Researcher: The target is a Panacea domain-containing protein from an uncultured Megasphaera species.

Target sequence: MSYTAKEVAKWFLNYNQYEQKVYGDTEYISDSKLQKLLYYAYGAYLAIYDQRLFDEPIQAGQHGPFVQSVYEAYKHFGLKGITEFEPLQEVFSEQAQSVLQWVYENFGQYTAWALRNMTHAEDPWQEAIANSAMSDAAIVAFFQRNYVEVV

Starting binder: MKTLEEMLQDMEDLIEEIKELGMDSEYFIELYEKKKEEMIKGKSVMQNYAEFQYKAKKYIRDWILENQ

Predicted complex (target, then binder):
């Protein structure tokens, strides 16, 4: 089952708010950081479950992977943390939520700038034509080798 | 990337946190043993790890939120 990229973005934002309620003083997520979390969630879900998390293309932007529809939704926050917490319209499966939580925690510890630099160093972004869709095949191969494979 | 040993330790650490909070840990001990058995055989390692971490952390975080 796939979701919209915006619904996945909303999941991350609502999870950010949930964590703030549980632990306090968690930083809000910027659009740039949200885009990277979307990319890492997409790649992880594809590598673990062999399914697309969402069907919108992930484009190889100058500042790393991004999804146009999510950019359009949150660009009005500029460089600031997103403080808009819209309710989810879909129920995420346990499999999807497991991956989203893992991505939030494993990659959310990094700044948007650090994540940008990480994606620039990774095959899926490097192999893509600038501002064109990143390849599922490249994403799967890289994630299986580097993030999902047990050492 | 985490090793299998590190993943199993993460899972055990969450069970210990559940116990330390005074919560019922029996379900998670049983779940751990089932998932560990698959993981040490190399079966669905990331799936089992991520699903365990999700369920255990949700149990803990919901308890913390409820007891504020």
């Amino acid at each position: 089952m796939s979701y919209t990229a915006k619904e996945v973005a909303k999941w991350f934002l609502n999870y950010n708010q949930y964590e703030q309620k549980v632990y306090g003083d968690t930083e809000y997520i910027s659009d740039s950081k949200l885009q990277k979390l979307l990319y890492y969630a997409y790649g992880a879900y594809l590598a673990i479950y062999d399914q697309r998390l969402f069907d919108e293309p992930i484009q190889a932007g100058q500042h790393g992977p991004f999804v146009q529809s999510v950019y359009e939704a949150y660009k009005h926050f500029g460089l600031k943390g997103i403080t808009e917490f819209e309710p989810l319209q879909e129920v995420f499966s346990e499999q999807a939520q497991s991956v989203l939580q893992w991505v939030y925690e494993n990659f959310g510890q990094y700044t948007a700038w650090a994540l940008r630099n990480m994606t620039h160093a990774e095959d899926p972004w490097q192999e893509a034509i600038a501002n064109s869709a990143m390849s599922d095949a490249a994403i799967v191969a890289f994630f299986q080798r580097n993030y999902v494979e047990v050492v | 990337m985490k090793t299998l040993e590190e993943m199993l330790q993460d899972m055990e650490d969450l069970i210990e946190e559940i116990k330390e909070l005074g919560m019922d840990s029996e379900y998670f001990i049983e779940l751990y043993e089932k998932k560990k058995e698959e993981m040490i055989k190399g079966k669905s390692v990331m799936q089992n790890y991520a699903e365990f971490q999700y369920k255990a952390k949700k149990y803990i975080r919901d308890w913390i939120l409820e007891n504020q």

Modeller: All the structures and effects on binding here are computed, not measured.

Researcher: Does isoleucine in place of the binder's Val45 improve binding?

Modeller: No, predicted binding is on a par. Either side chain rests against the target's Val150 from helix 3, and the extra carbon finds no new partner. The starting binder remains the template, the best design so far.

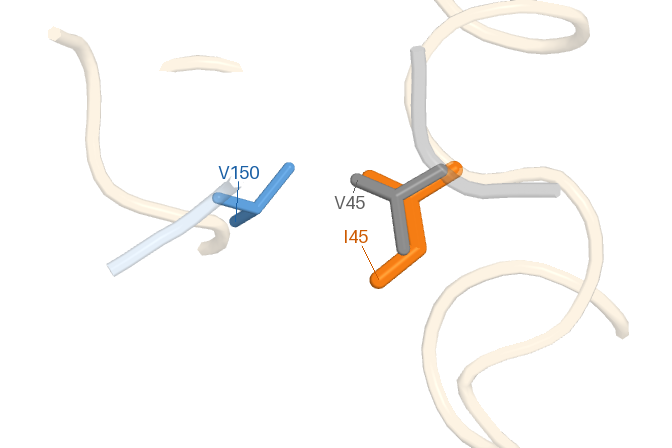
Isoleucine in place of Val45 near Val150, with the old side chain gray, the new orange and target residues blue. Only one of the repeated predictions is pictured each time, with dashes for its possible hydrogen bonds; the description keeps to bonds found in a majority of the models.

Researcher: Should I expect lysine in place of Gln53, with valine in place of Lys58, to leave binding intact or change it?

Modeller: Expect a large change for the worse. Gln53 makes a backbone hydrogen bond to the target's Gln101, and Lys58 grazes its Tyr18. The mutant has no reliable bound structure, and those modest contacts don't explain why.

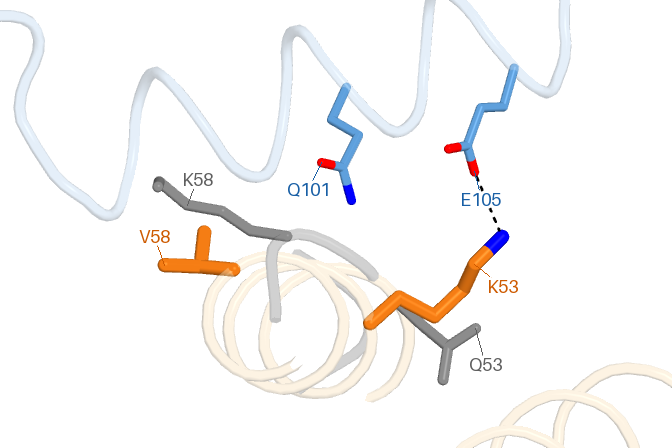
Lysine in place of Gln53 and valine in place of Lys58, with the target's Gln101 and Glu105.

Researcher: Is the mutant with glutamate in place of Lys2 and isoleucine in place of Glu51 a better binder?

Modeller: No, it is predicted to be far poorer, with no dependable placement on the target. In the template, Lys2 has no lasting contact and Glu51 only brushes the target's Ser98, so the cause is unclear.

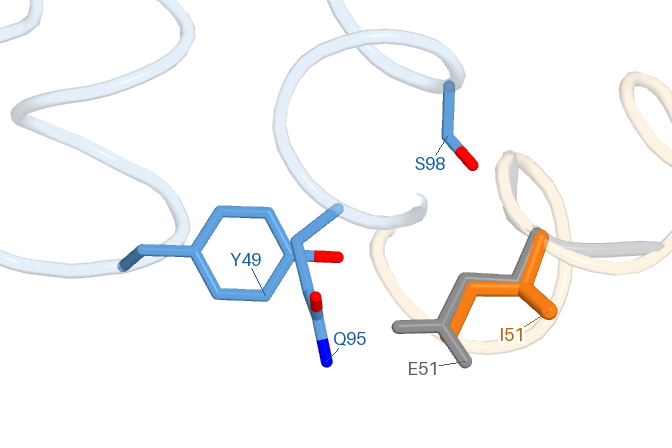
Isoleucine in place of Glu51, overlaid on the template's pose, with the target's Tyr49, Gln95 and Ser98.

Researcher: Would phenylalanine in place of Lys2, with isoleucine in place of Val45, gain or lose affinity?

Modeller: Likely neither; predicted affinity holds. From the N-terminal loop, Phe2 newly meets the target's Trp102 and pairs backbones with its Val151, while Ile45 keeps the Val150 contact. Since Ile45 alone is neutral, Phe2's contacts seem to add little. The template stays.

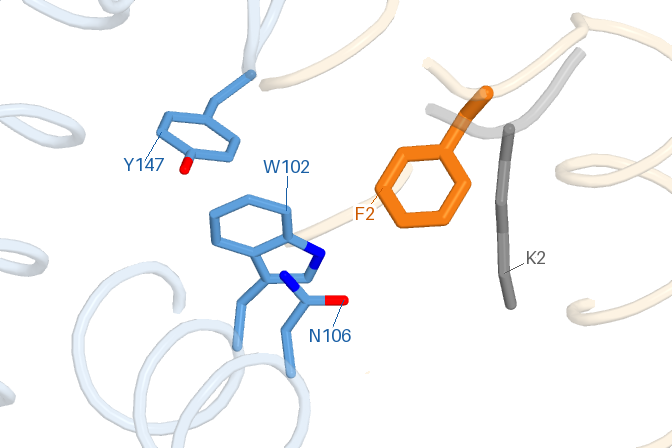
Phenylalanine in place of Lys2, with the target's Trp102, Asn106 and Tyr147.

Researcher: Weaker or stronger: tyrosine in place of Leu4 and methionine in place of Tyr49?

Modeller: Weaker, as modelled. Both old residues hardly reach the target, whereas Tyr4, in helix 1, lies against its Val151 and Met49 against its Trp102. But the binder shifts, gaining some contacts while losing Met46's packing on the target's Val148 and Gln47's hydrogen bond to the target's Ile48 backbone. That trade may be the cost.

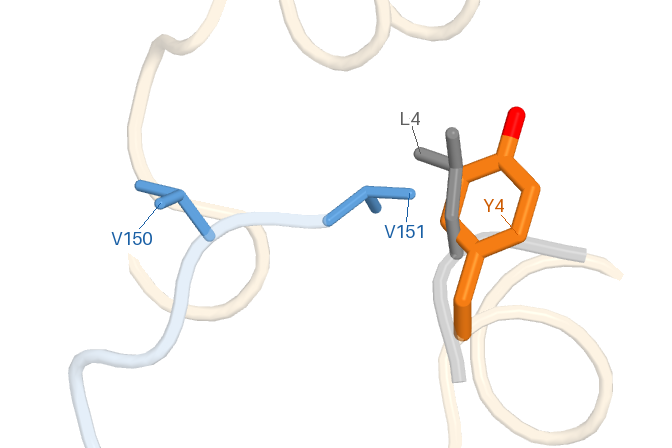
Tyrosine in place of Leu4, with the target's Val150 and Val151.

Researcher: Is binding increased, decreased or unchanged by glutamate in place of Asp62?

Modeller: Decreased, in the prediction. Asp62, late in helix 3, hydrogen-bonds to the target's Tyr18, which glutamate scarcely touches. Gln47's hydrogen bond also goes, as do the salt bridges from Lys55 and Arg61 to the target's Glu94 and Glu19. The charge is the same, so length probably matters here.

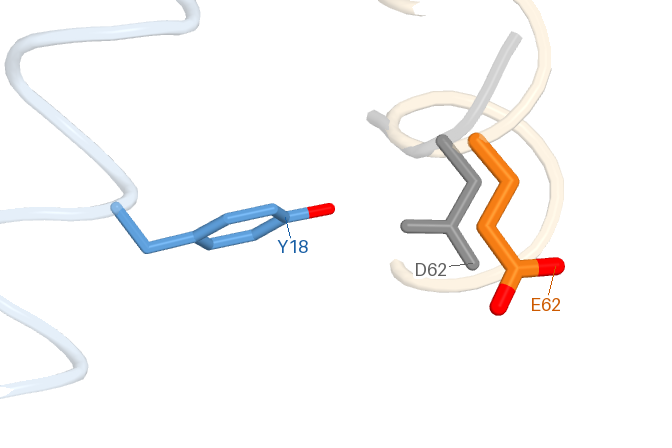
Glutamate in place of Asp62, with the target's Tyr18.

Researcher: Does glycine in place of Ala50 improve binding?

Modeller: No, computed binding declines. Ala50 sits against the target's Ser98, while glycine only skims that surface. The binder moves, making new N-terminal contacts but losing those of Val45 and the hydrogen bonds of Gln47 and Gln53. Removing the methyl group probably leaves a gap, and glycine may also loosen helix 3.

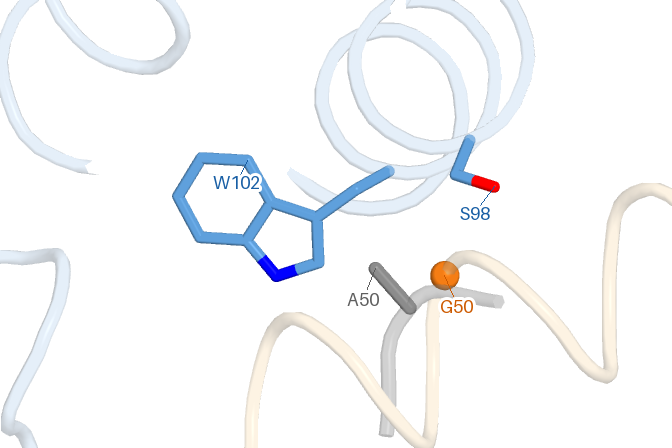
Glycine in place of Ala50, with the target's Ser98 and Trp102.

Researcher: Will glutamate in place of both Lys57 and Leu65 leave binding intact?

Modeller: No, expect a large change for the worse, with no trustworthy complex. Lys57 forms a salt bridge with the target's Glu105, and Leu65 covers its Tyr18, Lys21 and Val22. One mutation plausibly turns attraction into repulsion, and the other puts charge on a largely nonpolar patch; either could be responsible.

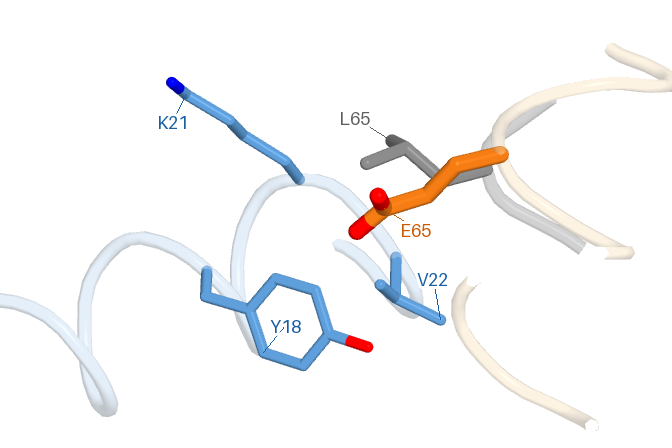
Glutamate in place of Leu65, overlaid on the template's pose, with the target's Tyr18, Lys21 and Val22.

Researcher: Do valine in place of Lys2 and glutamate in place of Tyr54 make a better binder?

Modeller: No, a far poorer one is predicted, and it finds no convincing pose. Lys2 has no regular partner, but Tyr54, midway along helix 3, lies across the target's Gln97, Ser98 and Gln101 and hydrogen-bonds to Gln97. Exchanging that broad ring for an acid is the likelier cause, though it isn't tested alone.

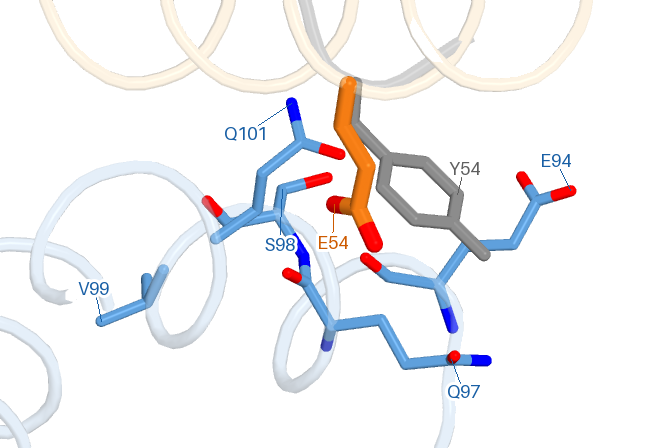
Glutamate in place of Tyr54, overlaid on the template's pose, with the target's Glu94, Gln97, Ser98, Val99 and Gln101.

Researcher: Is affinity likely to rise or fall with valine in place of Gln47 and leucine in place of Lys57?

Modeller: It is predicted to fall. Val47 cannot make glutamine's hydrogen bond and almost loses touch with the target's Ile48 and Tyr49. Leu57 fits against the target's Gln101 and Glu105 but forms no salt bridge. Nonpolar contact apparently fails to replace the two polar links.

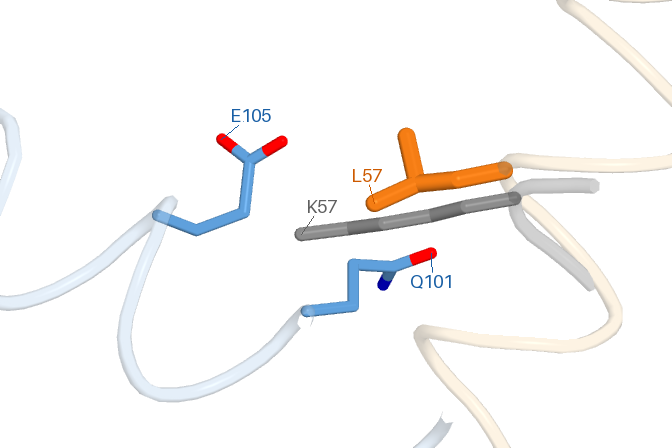
Leucine in place of Lys57, with the target's Gln101 and Glu105.

Researcher: Weaker or stronger: isoleucine in place of Thr3 and tyrosine in place of Ile64?

Modeller: Weaker, by the prediction. Neither residue at position 3 keeps hold of the target. Ile64 leans on the target's Val22, a contact tyrosine loses, perhaps because its ring fits poorly. Gln47's hydrogen bond and both salt bridges of Arg61 disappear too.

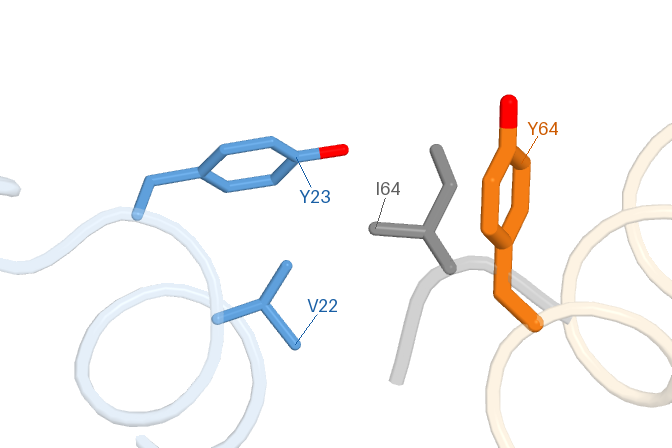
Tyrosine in place of Ile64, with the target's Val22 and Tyr23.

Researcher: How would you classify binding with lysine in place of Ser44 and tryptophan in place of Tyr54?

Modeller: Predicted to be increased. Loop position 44 has no persistent target contact either way. Trp54 gives up the hydrogen bond but still covers the target's Gln97, Ser98 and Gln101. Its larger ring may pack better, though Lys44 could contribute indirectly. This mutant becomes the template.

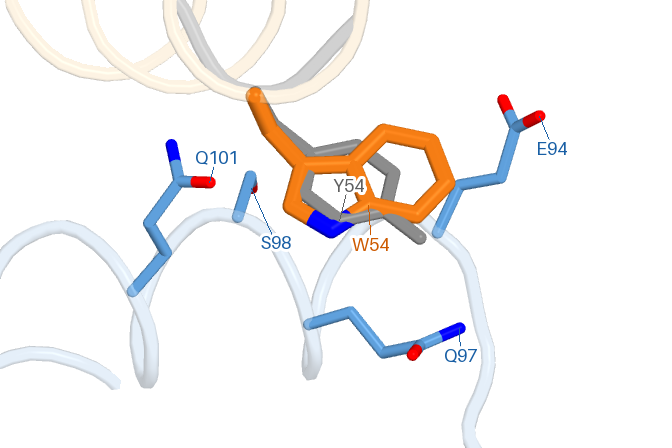
Tryptophan in place of Tyr54, with the target's Glu94, Gln97, Ser98 and Gln101.

Researcher: Does binding improve with methionine in place of Lys57 and phenylalanine in place of Ile64?

Modeller: No, modelled binding declines sharply, and the binder cannot be placed with confidence. Methionine lacks the charge to pair with the target's Glu105, and another ring replaces the isoleucine beside its Val22. Both resemble earlier unfavorable mutations, but their effects can't be separated.

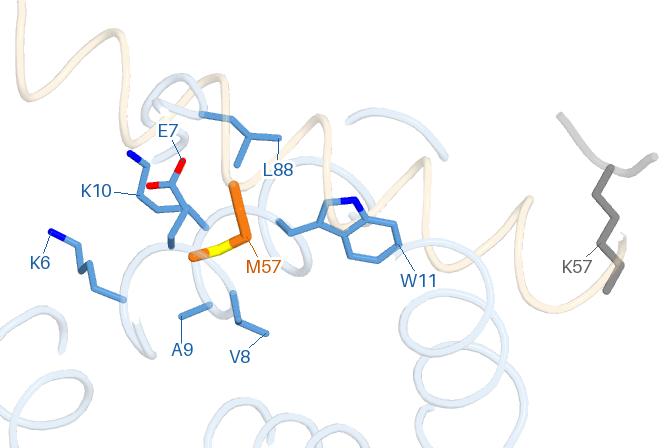
Methionine in place of Lys57, overlaid on the template's pose, with the target's Lys6 through Trp11 and Leu88.

Researcher: Should I expect leucine in place of Met7 and lysine in place of Arg61 to change binding?

Modeller: Yes, expect a change for the better. In helix 1, Leu7 settles against the target's Val150, which Met7 only grazes in the template. Lys61 keeps arginine's partners on the target: a hydrogen bond to Tyr15, packing with Tyr18, Val22 and Tyr23, and salt bridges to Glu19 and Glu105. The binder's Met46, Lys55 and Asp62 also gain contacts. A snugger overall fit may explain it, and both mutations enter the template.

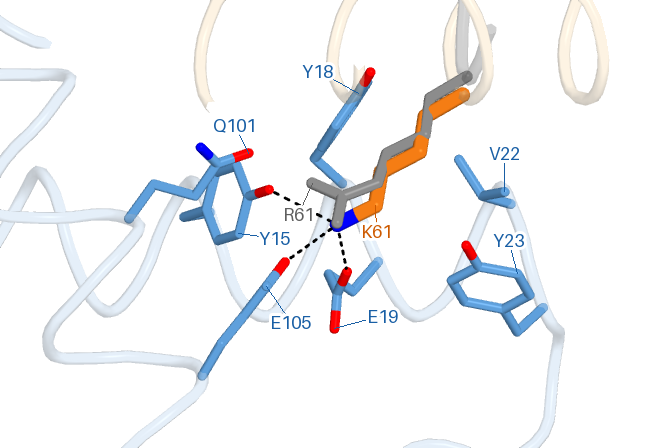
Lysine in place of Arg61, with the target's Tyr15, Tyr18, Glu19, Val22, Tyr23, Gln101 and Glu105.

Researcher: Is it a better binder with tyrosine in place of both Leu4 and Trp54?

Modeller: No, it is predicted to be poorer. Tyr4 turns a faint contact into a backbone hydrogen bond with the target's Val151. Tyr54 regains the bond to the target's Gln97 and touches its Glu94, but misses its Trp11, which tryptophan reaches in this template. Lys55 also loses packing. This fits a preference for tryptophan, although Tyr4 appears in an earlier weaker mutant too.

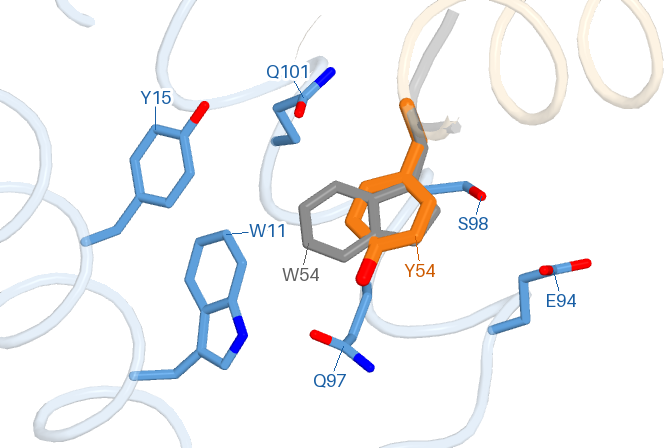
Tyrosine in place of Trp54, with the target's Trp11, Tyr15, Glu94, Gln97, Ser98 and Gln101.

Researcher: Would arginine in place of Lys58 gain or lose affinity?

Modeller: It is predicted to lose affinity. Arginine presses against the target's Tyr18, which lysine just brushes. However, Trp54 trades the target's Trp11 for its Glu94, and Lys55 stops packing against Glu94. The bulkier group may disturb its neighbors on helix 3.

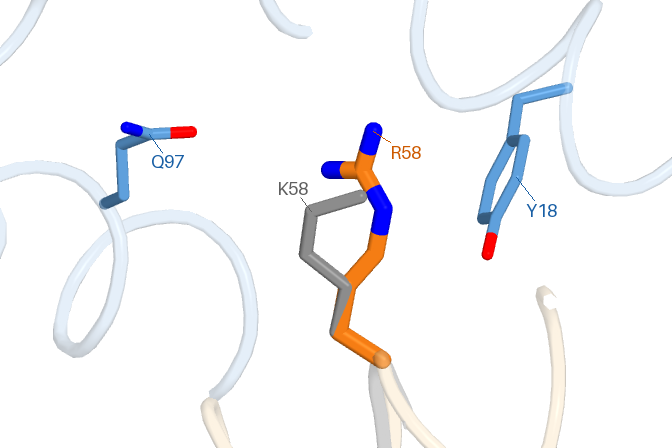
Arginine in place of Lys58, with the target's Tyr18 and Gln97.

Researcher: Weaker or stronger: isoleucine in place of Ala50?

Modeller: Stronger, as computed. Alanine contacts only the target's Ser98, while isoleucine also reaches its Ile48, Val99 and Trp102. It probably fills a mostly hydrophobic pocket, which agrees with the decline for glycine. Ile50 joins the template.

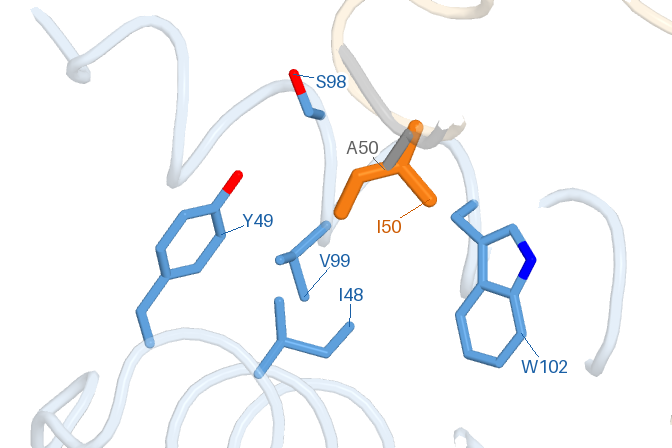
Isoleucine in place of Ala50, with the target's Ile48, Tyr49, Ser98, Val99 and Trp102.

Researcher: Is binding increased, decreased or unchanged with valine in place of Ile50 and tyrosine in place of Trp63?

Modeller: Essentially unchanged, in the prediction. Val50 keeps the target's Ser98 and Trp102 but loses its Ile48 and Val99, and neither ring at position 63 engages the target. Partly filling the pocket may be enough. The template keeps Ile50 and Trp63.

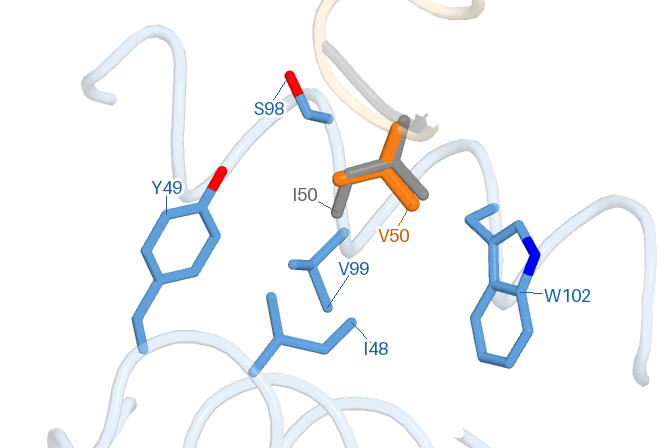
Valine in place of Ile50, with the target's Ile48, Tyr49, Ser98, Val99 and Trp102.

Researcher: Which design is best overall?

Modeller: The template carrying Leu7, Lys44, Ile50, Trp54 and Lys61. It is predicted to bind far better than the starting binder, with a confidently modelled interface.

Its sequence is: MKTLEELLQDMEDLIEEIKELGMDSEYFIELYEKKKEEMIKGKKVMQNYIEFQWKAKKYIKDWILENQ

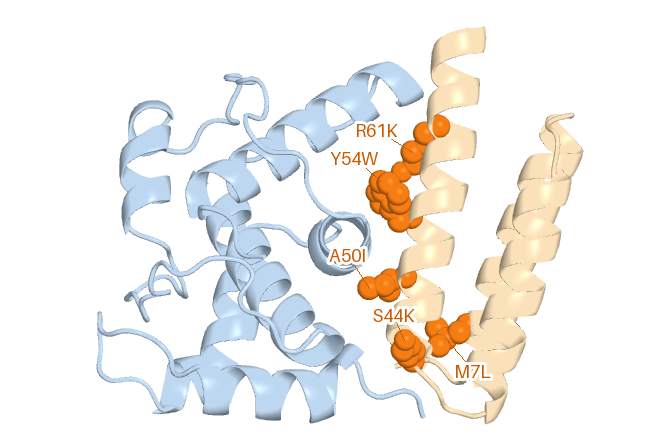
The final complex, with the target pale blue, the binder pale orange and the mutated side chains as orange spheres.

Researcher: What does this target want from a binder?

Modeller: The predictions favor an interface carried mainly by helix 3. They favor a branched hydrophobic residue at binder position 50, against the target's Ser98 and Trp102, and a large aromatic at 54, probably tryptophan, across its Gln97, Ser98 and Gln101. Positive residues at 57 and 61 suit the target's Glu105 and Glu19, while Gln47 and Asp62 supply hydrogen bonds to its Ile48 backbone and Tyr18. Aliphatic residues at 64 and 65 suit the patch around the target's Val22, and the binder's Leu7, Val45 and Met46 gather around its Val150.

Among single mutations, the predictions disfavor glycine at 50, arginine at 58 and glutamate at 62. On the less certain evidence of paired mutations, they also disfavor losing the positive charge at 57, acids at 54 or 65, rings at 64, valine at 47 and tyrosine at 4. New contacts alone do not ensure better predicted binding, especially when established ones are lost.